# Side-chain changes in a minibinder against a Rhodococcus IPT/TIG domain-containing protein

The target was an IPT/TIG domain-containing protein from an unclassified Rhodococcus, possibly just one domain of it.

Target sequence: MLVETIQTSNTAGVSTSISAQLPPNRAIGDLMVIIGSNYNGSITVPSGWTLIDQSTGTRQRVGAIYRVCTGGEGSTVSITFGGSADSIAVSALLFRNQHATTPINASDNGGVTISSTTHTTPSVTTTSAATANEAILIRAATTYIDGIGPGTNYTWSADNMTEIVDFVASTSGDSTNAALGVAMRTLTTVGSQGTAVATSATNRAYGTLTFAIAPAP

Starting minibinder: RDRLLASNLVADGRLVRILERPDGSLRAEILPPSDDPAAESDGYRLVEVTLAADDAAQVSWTLTFERVDD

Predicted complex (target, then binder):
């Protein structure tokens, strides 16, 4: 069936950790996915959450974690990135009717330390559990902006991606701020999903992710 | 003068800006889209922005959408 997102909860701050706001309209059984950007830290996955994937660059990293709601979650979850204290941007997404035990069907990460405006998200190869016309593909990109930026950063022009997150933190003021872009589409095929480009307004090092959410059978 | 904390382009084409007033209170500013609805393949429309009252170090906001089926 349809995997639905009806809320995104977003959090920005300057630290090595953040208390990510969770979607308040969640129900028991819902899939929460948090996509987060930080300077160079590796995510310490909170108890009860599972790592999807994380880019490996030295500046700026994007990672994702998930949890199926059990009803005991608070309003936030603490995510420790570590590394250098800098701008953090996170988005929590909400989905329903996902695969009960293996909701993430495939993932890969990318990004480079060489500056670019072309932030290519990787291909992933999905299985038949990521049912065509029911499963959702998610692509994410992150970079950094010096000072208060243009207000938005990413444009998606390939692979029929719908942008669901495009936020620029300004909590660092005139210092560096994280930019986070997230886009999605319904899968139309099973197998190799190809790449797509997130075009950045800034010419910087970046991180990318791609993953697929499988529906309930 | 208000301080910009974040800018967030949403799926229906509107820009949400999160601002801090001089007294420390938060507000959201939604810049008006064109009259064209943001009819996407997923069919979502922004209906609410909710601010979390967070202390000094971070800001949170929740965007609530409705499906635009018809």
């Amino acid at each position: 069936m349809l995997v639905e997102t009806i809320q995104t909860s977003n959090t920005a701050g300057v630290s090595t950790s953040i208390s990510a706001q969770l979607p308040p309209n969640r129900a028991i059984g819902d899939l929460m996915v948090i996509i987060g950007s930080n300077y160079n830290g590796s995510i310490t996955v909170p108890s009860g959450w599972t790592l999807i994937d994380q880019s490996t660059g030295t500046r700026q990293r994007v990672g994702a974690i998930y949890r199926v709601c059990t009803g005991g979650e608070g309003s936030t979850v603490s995510i420790t990135f570590g590394g250098s204290a800098d701008s953090i941007a996170v988005s929590a997404l909400l989905f329903r009717n996902q695969h009960a035990t293996t909701p993430i069907n495939a993932s890969d990460n990318g990004g480079v330390t060489i500056s670019s405006t072309t932030h290519t998200t990787p291909s992933v190869t999905t299985t038949s559990a990521a049912t065509a016309n029911e499963a959702i593909l998610i692509r994410a990109a992150t970079t950094y902006i010096d000072g208060i930026g243009p207000g938005t950063n990413y444009t998606w022009s390939a692979d029929n991606m719908t942008e669901i997150v495009d936020f620029v933190a300004s909590t660092s003021g005139d210092s560096t701020n994280a930019a986070l872009g997230v886009a999605m589409r319904t899968l139309t095929t099973v197998g190799s999903q190809g790449t797509a480009v997130a075009t950045s307004a800034t010419n910087r090092a970046y991180g990318t992710l791609t993953f697929a959410i499988a529906p309930a059978p | 003068r208000d301080r910009l904390l974040a800018s967030n382009l949403v799926a229906d084409g509107r820009l949400v800006r999160i601002l801090e007033r001089p007294d420390g209170s938060l507000r959201a500013e939604i810049l008006p889209p064109s009259d064209d609805p943001a009819a996407e393949s997923d069919g979502y429309r922004l209906v609410e922005v909710t601010l979390a009252a967070d202390d000094a170090a971070q800001v949170s906001w929740t965007l609530t959408f409705e499906r635009v089926d018809d």

All structures and outcomes here come from computational predictions, with no affinities measured.

## 1. Q58D

Think of Q58D as neutral for predicted binding, so the starting design remained the reference. The binder's loop residue Q58 had rested against target T11 and S19 and hydrogen-bonded to the S19 backbone. Aspartate kept that bond and the T11 contact while leaning toward target I18, which suggests room for a shorter, charged residue here.

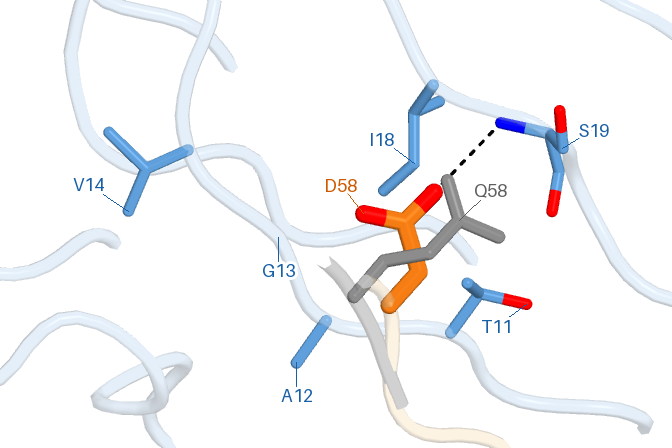
Q58D near target T11, I18 and S19, with the old side chain gray, the new one orange and target residues blue. Dashes in these pictures mark polar contacts in a single prediction; the discussion ignores those that don't recur across predictions.

## 2. L5T and W61H

The L5T/W61H variant behaved as a weaker binder in the prediction and was dropped. In the binder's first strand, T5 kept the backbone bond to target S170 but lost leucine's contact with T171. In the fifth strand, W61 had covered target N10, A12 and F167. Histidine touched T8 and F167, and its backbone partner switched from N10 to T8. Both changes removed nonpolar surface, and either could have been responsible.

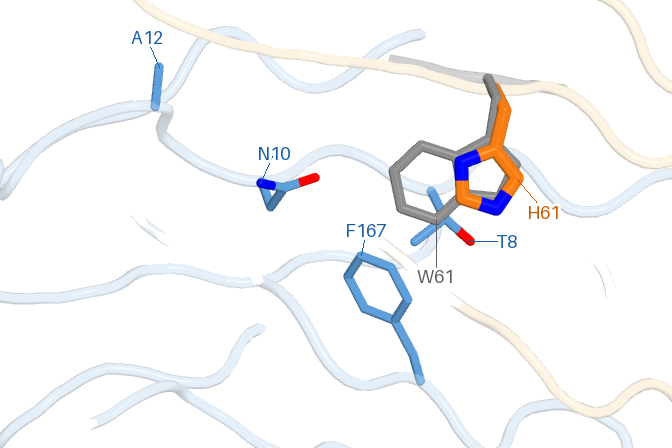
W61H with target T8, N10, A12 and F167.

## 3. Y44N

Our model suggests that Y44N hindered recognition of the target, and it was not kept. Y44, in the binder's fourth strand, had only grazed target E4 and M184, while asparagine made no lasting contact. Farther away, binder S7 lost its backbone bond to target V168. The large ring may have helped position the binder more than its light contacts implied.

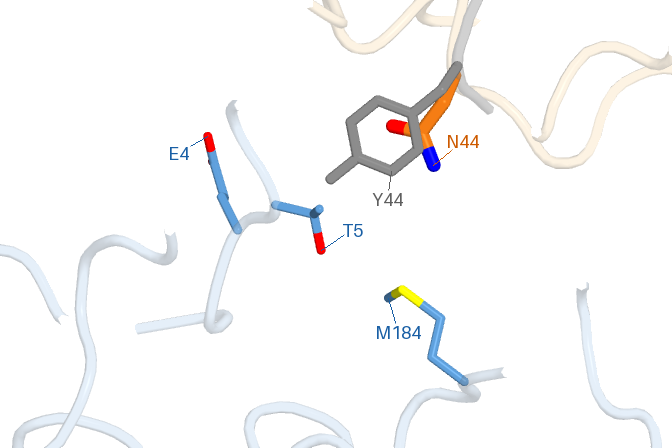
Y44N with target E4, T5 and M184.

## 4. L4F

The L4F variant was predicted to engage the target about as strongly as the reference, which stayed in place. Leucine in the binder's first strand had brushed target I148 and S170, whereas phenylalanine settled against I148 and P150. That nonpolar patch suits a ring, but binder N8 and L9 lost packing contacts, perhaps cancelling any benefit.

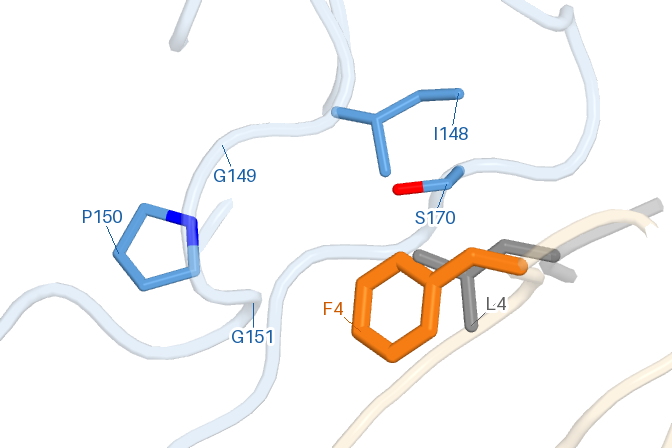
L4F beside target I148, P150 and S170.

## 5. A52S and T62K

Think of A52S with T62K as a large downgrade to predicted binding; neither was kept. Binder loop residue 52 lost its faint contact with target Q21. In the fifth strand, T62 had fitted against target Q7, S9 and P24, hydrogen-bonding to S9. Lysine touched only S9 and Q21, the binder shifted, and its V59 lost the backbone bond to target A12. Replacing a compact, strand-favoring threonine seems the likelier cause, though it was not tested alone.

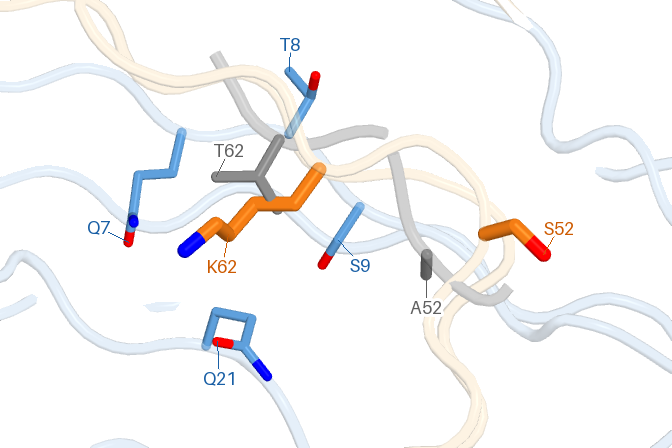
T62K and A52S near target Q7, S9 and Q21, with the old binder laid onto the new pose.

## 6. R3P and Y44E

The R3P/Y44E variant behaved as a severely compromised binder in the model and was discarded. Binder R3 had lightly touched target T171, and Y44 had skimmed target E4 and M184. The variant could not be placed reliably, so its contacts are unknown. Proline can disrupt a strand, and glutamate may have been repelled by target E4, but these remain guesses.

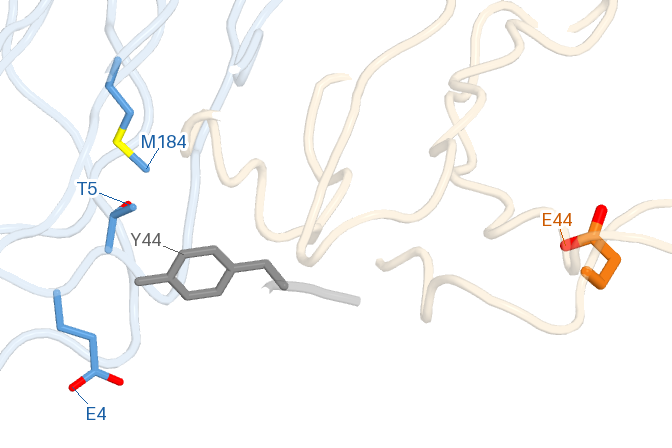
Y44E near target E4, T5 and M184, with the variant laid onto the earlier design's pose.

## 7. E40D

Our model suggests that E40D did not affect recognition, and the reference was unchanged. Neither acid made persistent contact with the target from this binder loop, so a shorter side chain with the same charge had little to disturb. A new hydrogen bond between binder Y44 and target E4 brought no evident gain.

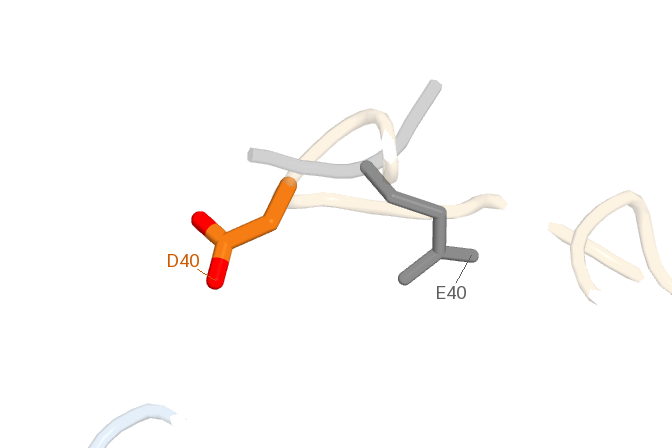
E40D, with the old binder laid onto the new pose and no target residue close enough to draw.

## 8. N8D

The N8D variant was expected to bind about as strongly as the reference and was not adopted. In the binder's first strand, aspartate reproduced asparagine's hydrogen bond to target N10 and its contact with F167, probably because the two are so alike in shape. Binder R67 also gained a salt bridge to target E4, without changing the outcome.

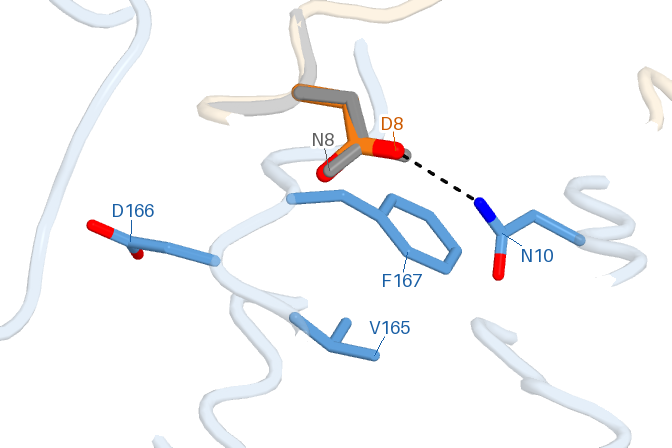
N8D with target N10, D166 and F167.

## 9. L4A and E40Q

Think of L4A with E40Q as neutral for modelled binding; the reference stood. Binder A4 skimmed target I148 and S170 much as leucine had, and Q40 stayed clear of the target. With both smaller and larger residues tolerated, position 4 appeared undemanding. Binder N8 lost its hydrogen bond to target N10 at no apparent cost.

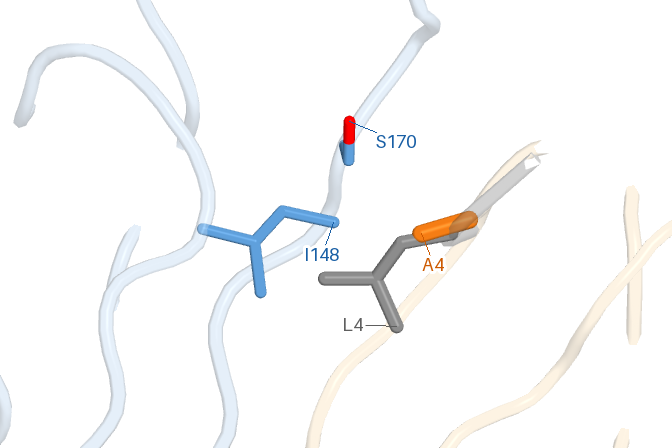
L4A beside target I148 and S170.

## 10. L63R

Variant L63R behaved as a far poorer binder in the prediction and was rejected. Binder L63, in the fifth strand, had paired through its backbone with target T8. Arginine kept that pairing and added a hydrogen bond to the target's I164 backbone, but binder S7 and L9 lost their backbone bonds to target V168 and D166. Accommodating the long, charged side chain may have pried the first strand loose.

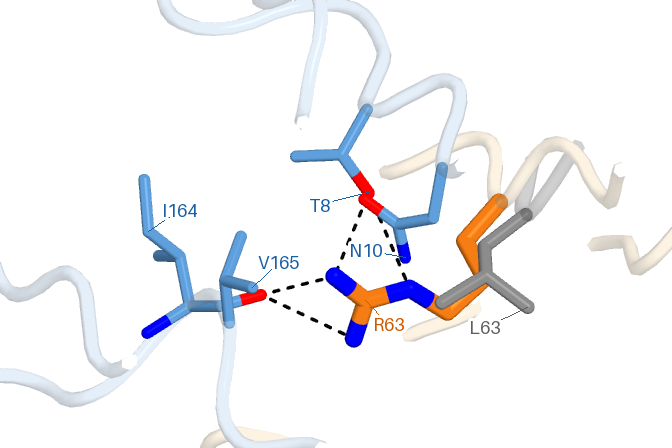
L63R with target T8, N10, I164 and V165.

## 11. N8Q and F65R

Our model suggests that N8Q with F65R greatly hindered recognition, so both were set aside. Binder N8 had contacted target N10 and F167, while F65, in the fifth strand, had lain against target I6 and paired with its backbone. No trustworthy complex emerged for the variant. A charge beside isoleucine seems a poor match, but this pair could not show which change mattered.

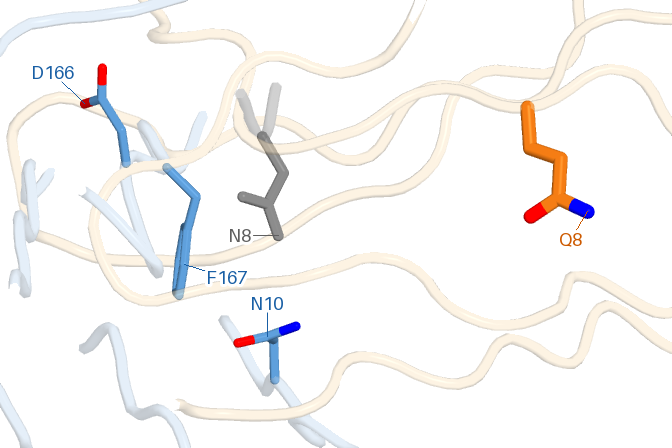
N8Q near target N10, D166 and F167, with the variant laid onto the earlier design's pose.

## 12. G43A and F65L

The G43A/F65L variant was predicted to engage the target more strongly than the reference, and it became the new reference. Binder loop position 43 had no stable target contact before or after. L65 kept the backbone bond to target I6 but gave up phenylalanine's packing, and binder N8 gained a hydrogen bond to the target's D166 backbone. Alanine may have stiffened the loop, or leucine may have let the strands seat better; their contributions were not separated.

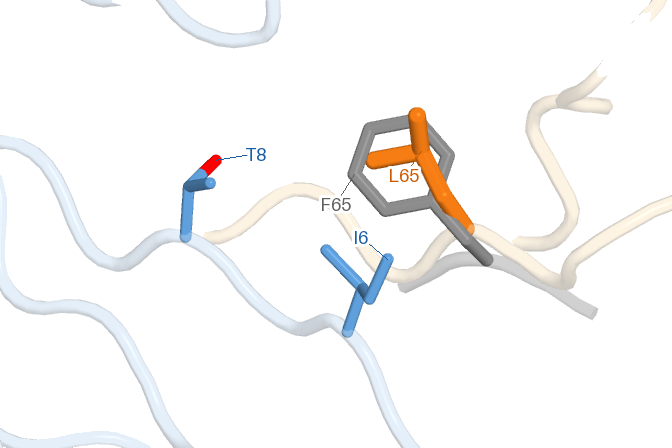
F65L beside target I6 and T8.

## 13. A57F and L65V

Think of A57F with L65V as a steep downgrade to predicted binding, leaving G43A/F65L as the reference. Binder loop residue A57 had grazed target G13 and V14, and phenylalanine added only a faint touch on A12. V65 retained the backbone bond to target I6 and packed against it. These contacts did not explain the loss, and neither change could be singled out.

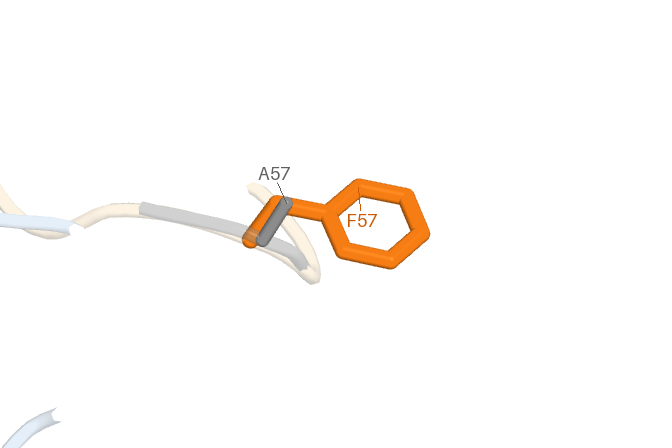
A57F, with no target residue close enough to draw.

## 14. L5M and A52I

In the model, the L5M/A52I variant behaved as a binder equivalent to the reference and was not carried forward. Binder M5 kept the backbone bond to target S170 and added one to T171, while I52 pressed against target Q21, which alanine had scarcely reached. However, binder D69 came near the like-charged target E4, and binder N8 lost its bond to target N10. Gains and losses may have balanced.

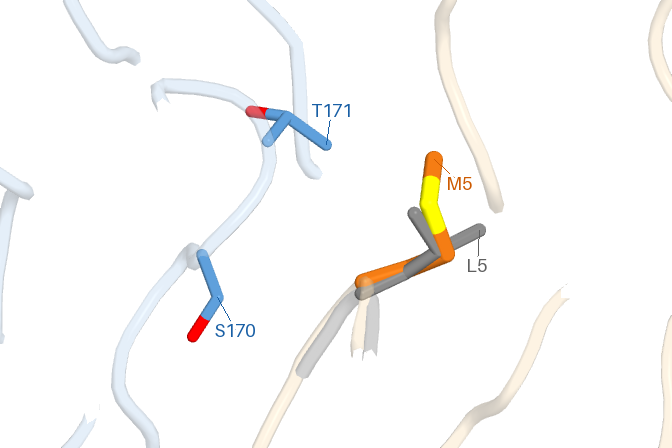
L5M beside target S170 and T171.

## 15. N8Q

Our model suggests that N8Q alone hindered recognition, so asparagine stayed. Binder Q8 still hydrogen-bonded to target N10 and touched F167, but lost the bond to the D166 backbone. Since aspartate had been tolerated, the extra length was the likely problem. The loss was milder than in variant 11, suggesting that F65R contributed there, although the references differed.

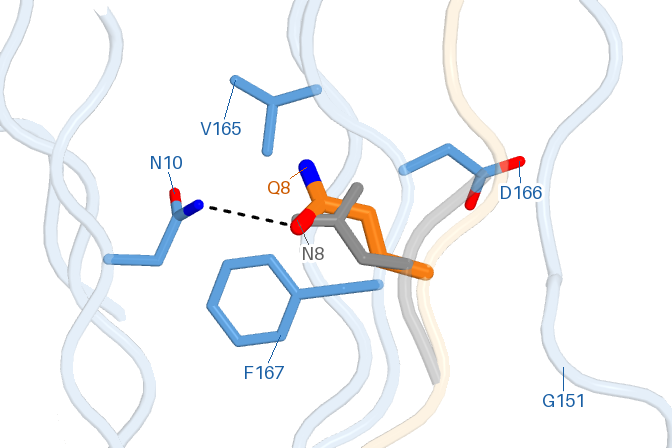
N8Q with target N10, V165, D166 and F167.

## 16. L63R

The L63R variant, now built on G43A/F65L, was predicted to bind far less strongly than the reference and was rejected again. Binder L63 had paired with the target's T8 backbone, but with arginine the model found no dependable arrangement. Large losses in both backgrounds suggest that a long, charged residue does not fit here.

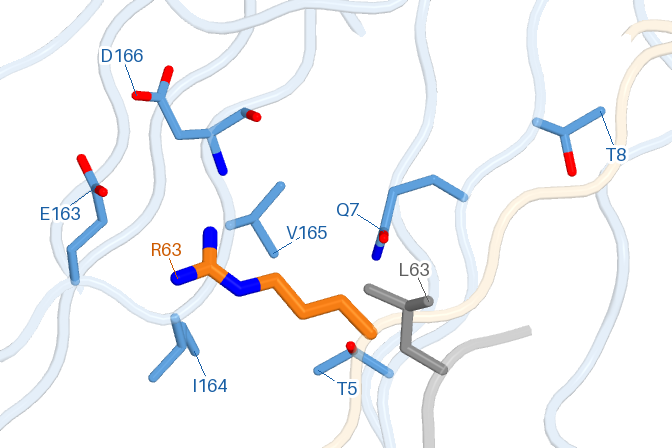
L63R near target T8, E163, I164 and V165.

## 17. S7Y

Think of S7Y as an upgrade to predicted binding, and it was kept. In the reference, binder S7 had contributed a first-strand backbone bond to target V168. Tyrosine preserved it, spread over target I148, G149, P150 and N153, and added a backbone-mediated hydrogen bond with N153. Binder L9 also traded contact with target T152 for N153, while binder N8 lost its bond to target N10. The ring probably helped by covering a largely nonpolar loop surface that serine was too small to fill.

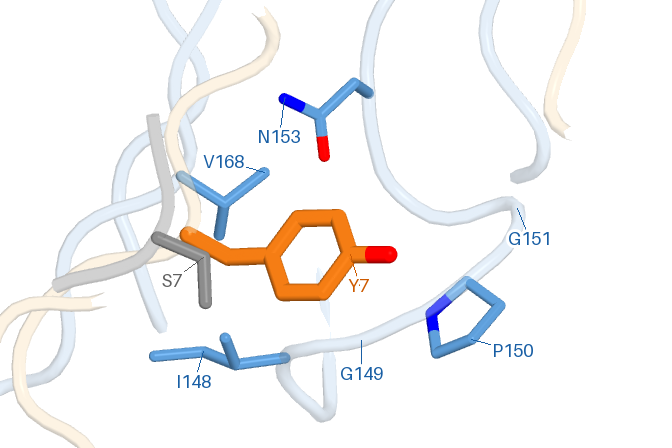
S7Y with target I148, G149, P150, N153 and V168.

## What the predictions favor

The best design combined S7Y, G43A and F65L. Its modelled interface was confident, and its predicted binding was far better than the starting design's.

Final sequence: RDRLLAYNLVADGRLVRILERPDGSLRAEILPPSDDPAAESDAYRLVEVTLAADDAAQVSWTLTLERVDD

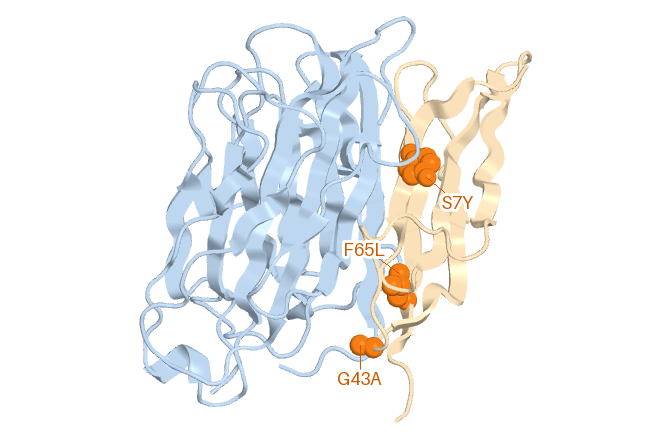
The final complex, with the target pale blue, the binder pale orange and side chains that differ from the start as orange spheres.

The predictions favor a binder that pairs with two target strands. Binder positions 5, 7 and 9 made backbone bonds to target S170, V168 and D166, while positions 59, 61, 63, 65 and 67 paired with target A12, N10, T8, I6 and E4. The binder's small polar S60, T62 and T64 hydrogen-bonded to target T11, S9 and Q7.

On that framework, the best-supported choices were tyrosine at binder position 7 against the target's I148–N153 loop, a short polar residue at 8, tyrosine at 44 near target I6 and M184, and leucine at 63. Keeping W61 over target F167, keeping T62, and combining A43 with L65 also look sensible, though that evidence came from paired changes. Binder positions 4, 40 and 58 tolerated what was tried.

The predictions argue against arginine at 63, glutamine at 8 and asparagine at 44. Long positive residues at 62 and 65 are suspect, as are the other changes in the losing pairs. Extra contacts alone were a poor guide, since several variants gained them without any improvement in predicted binding.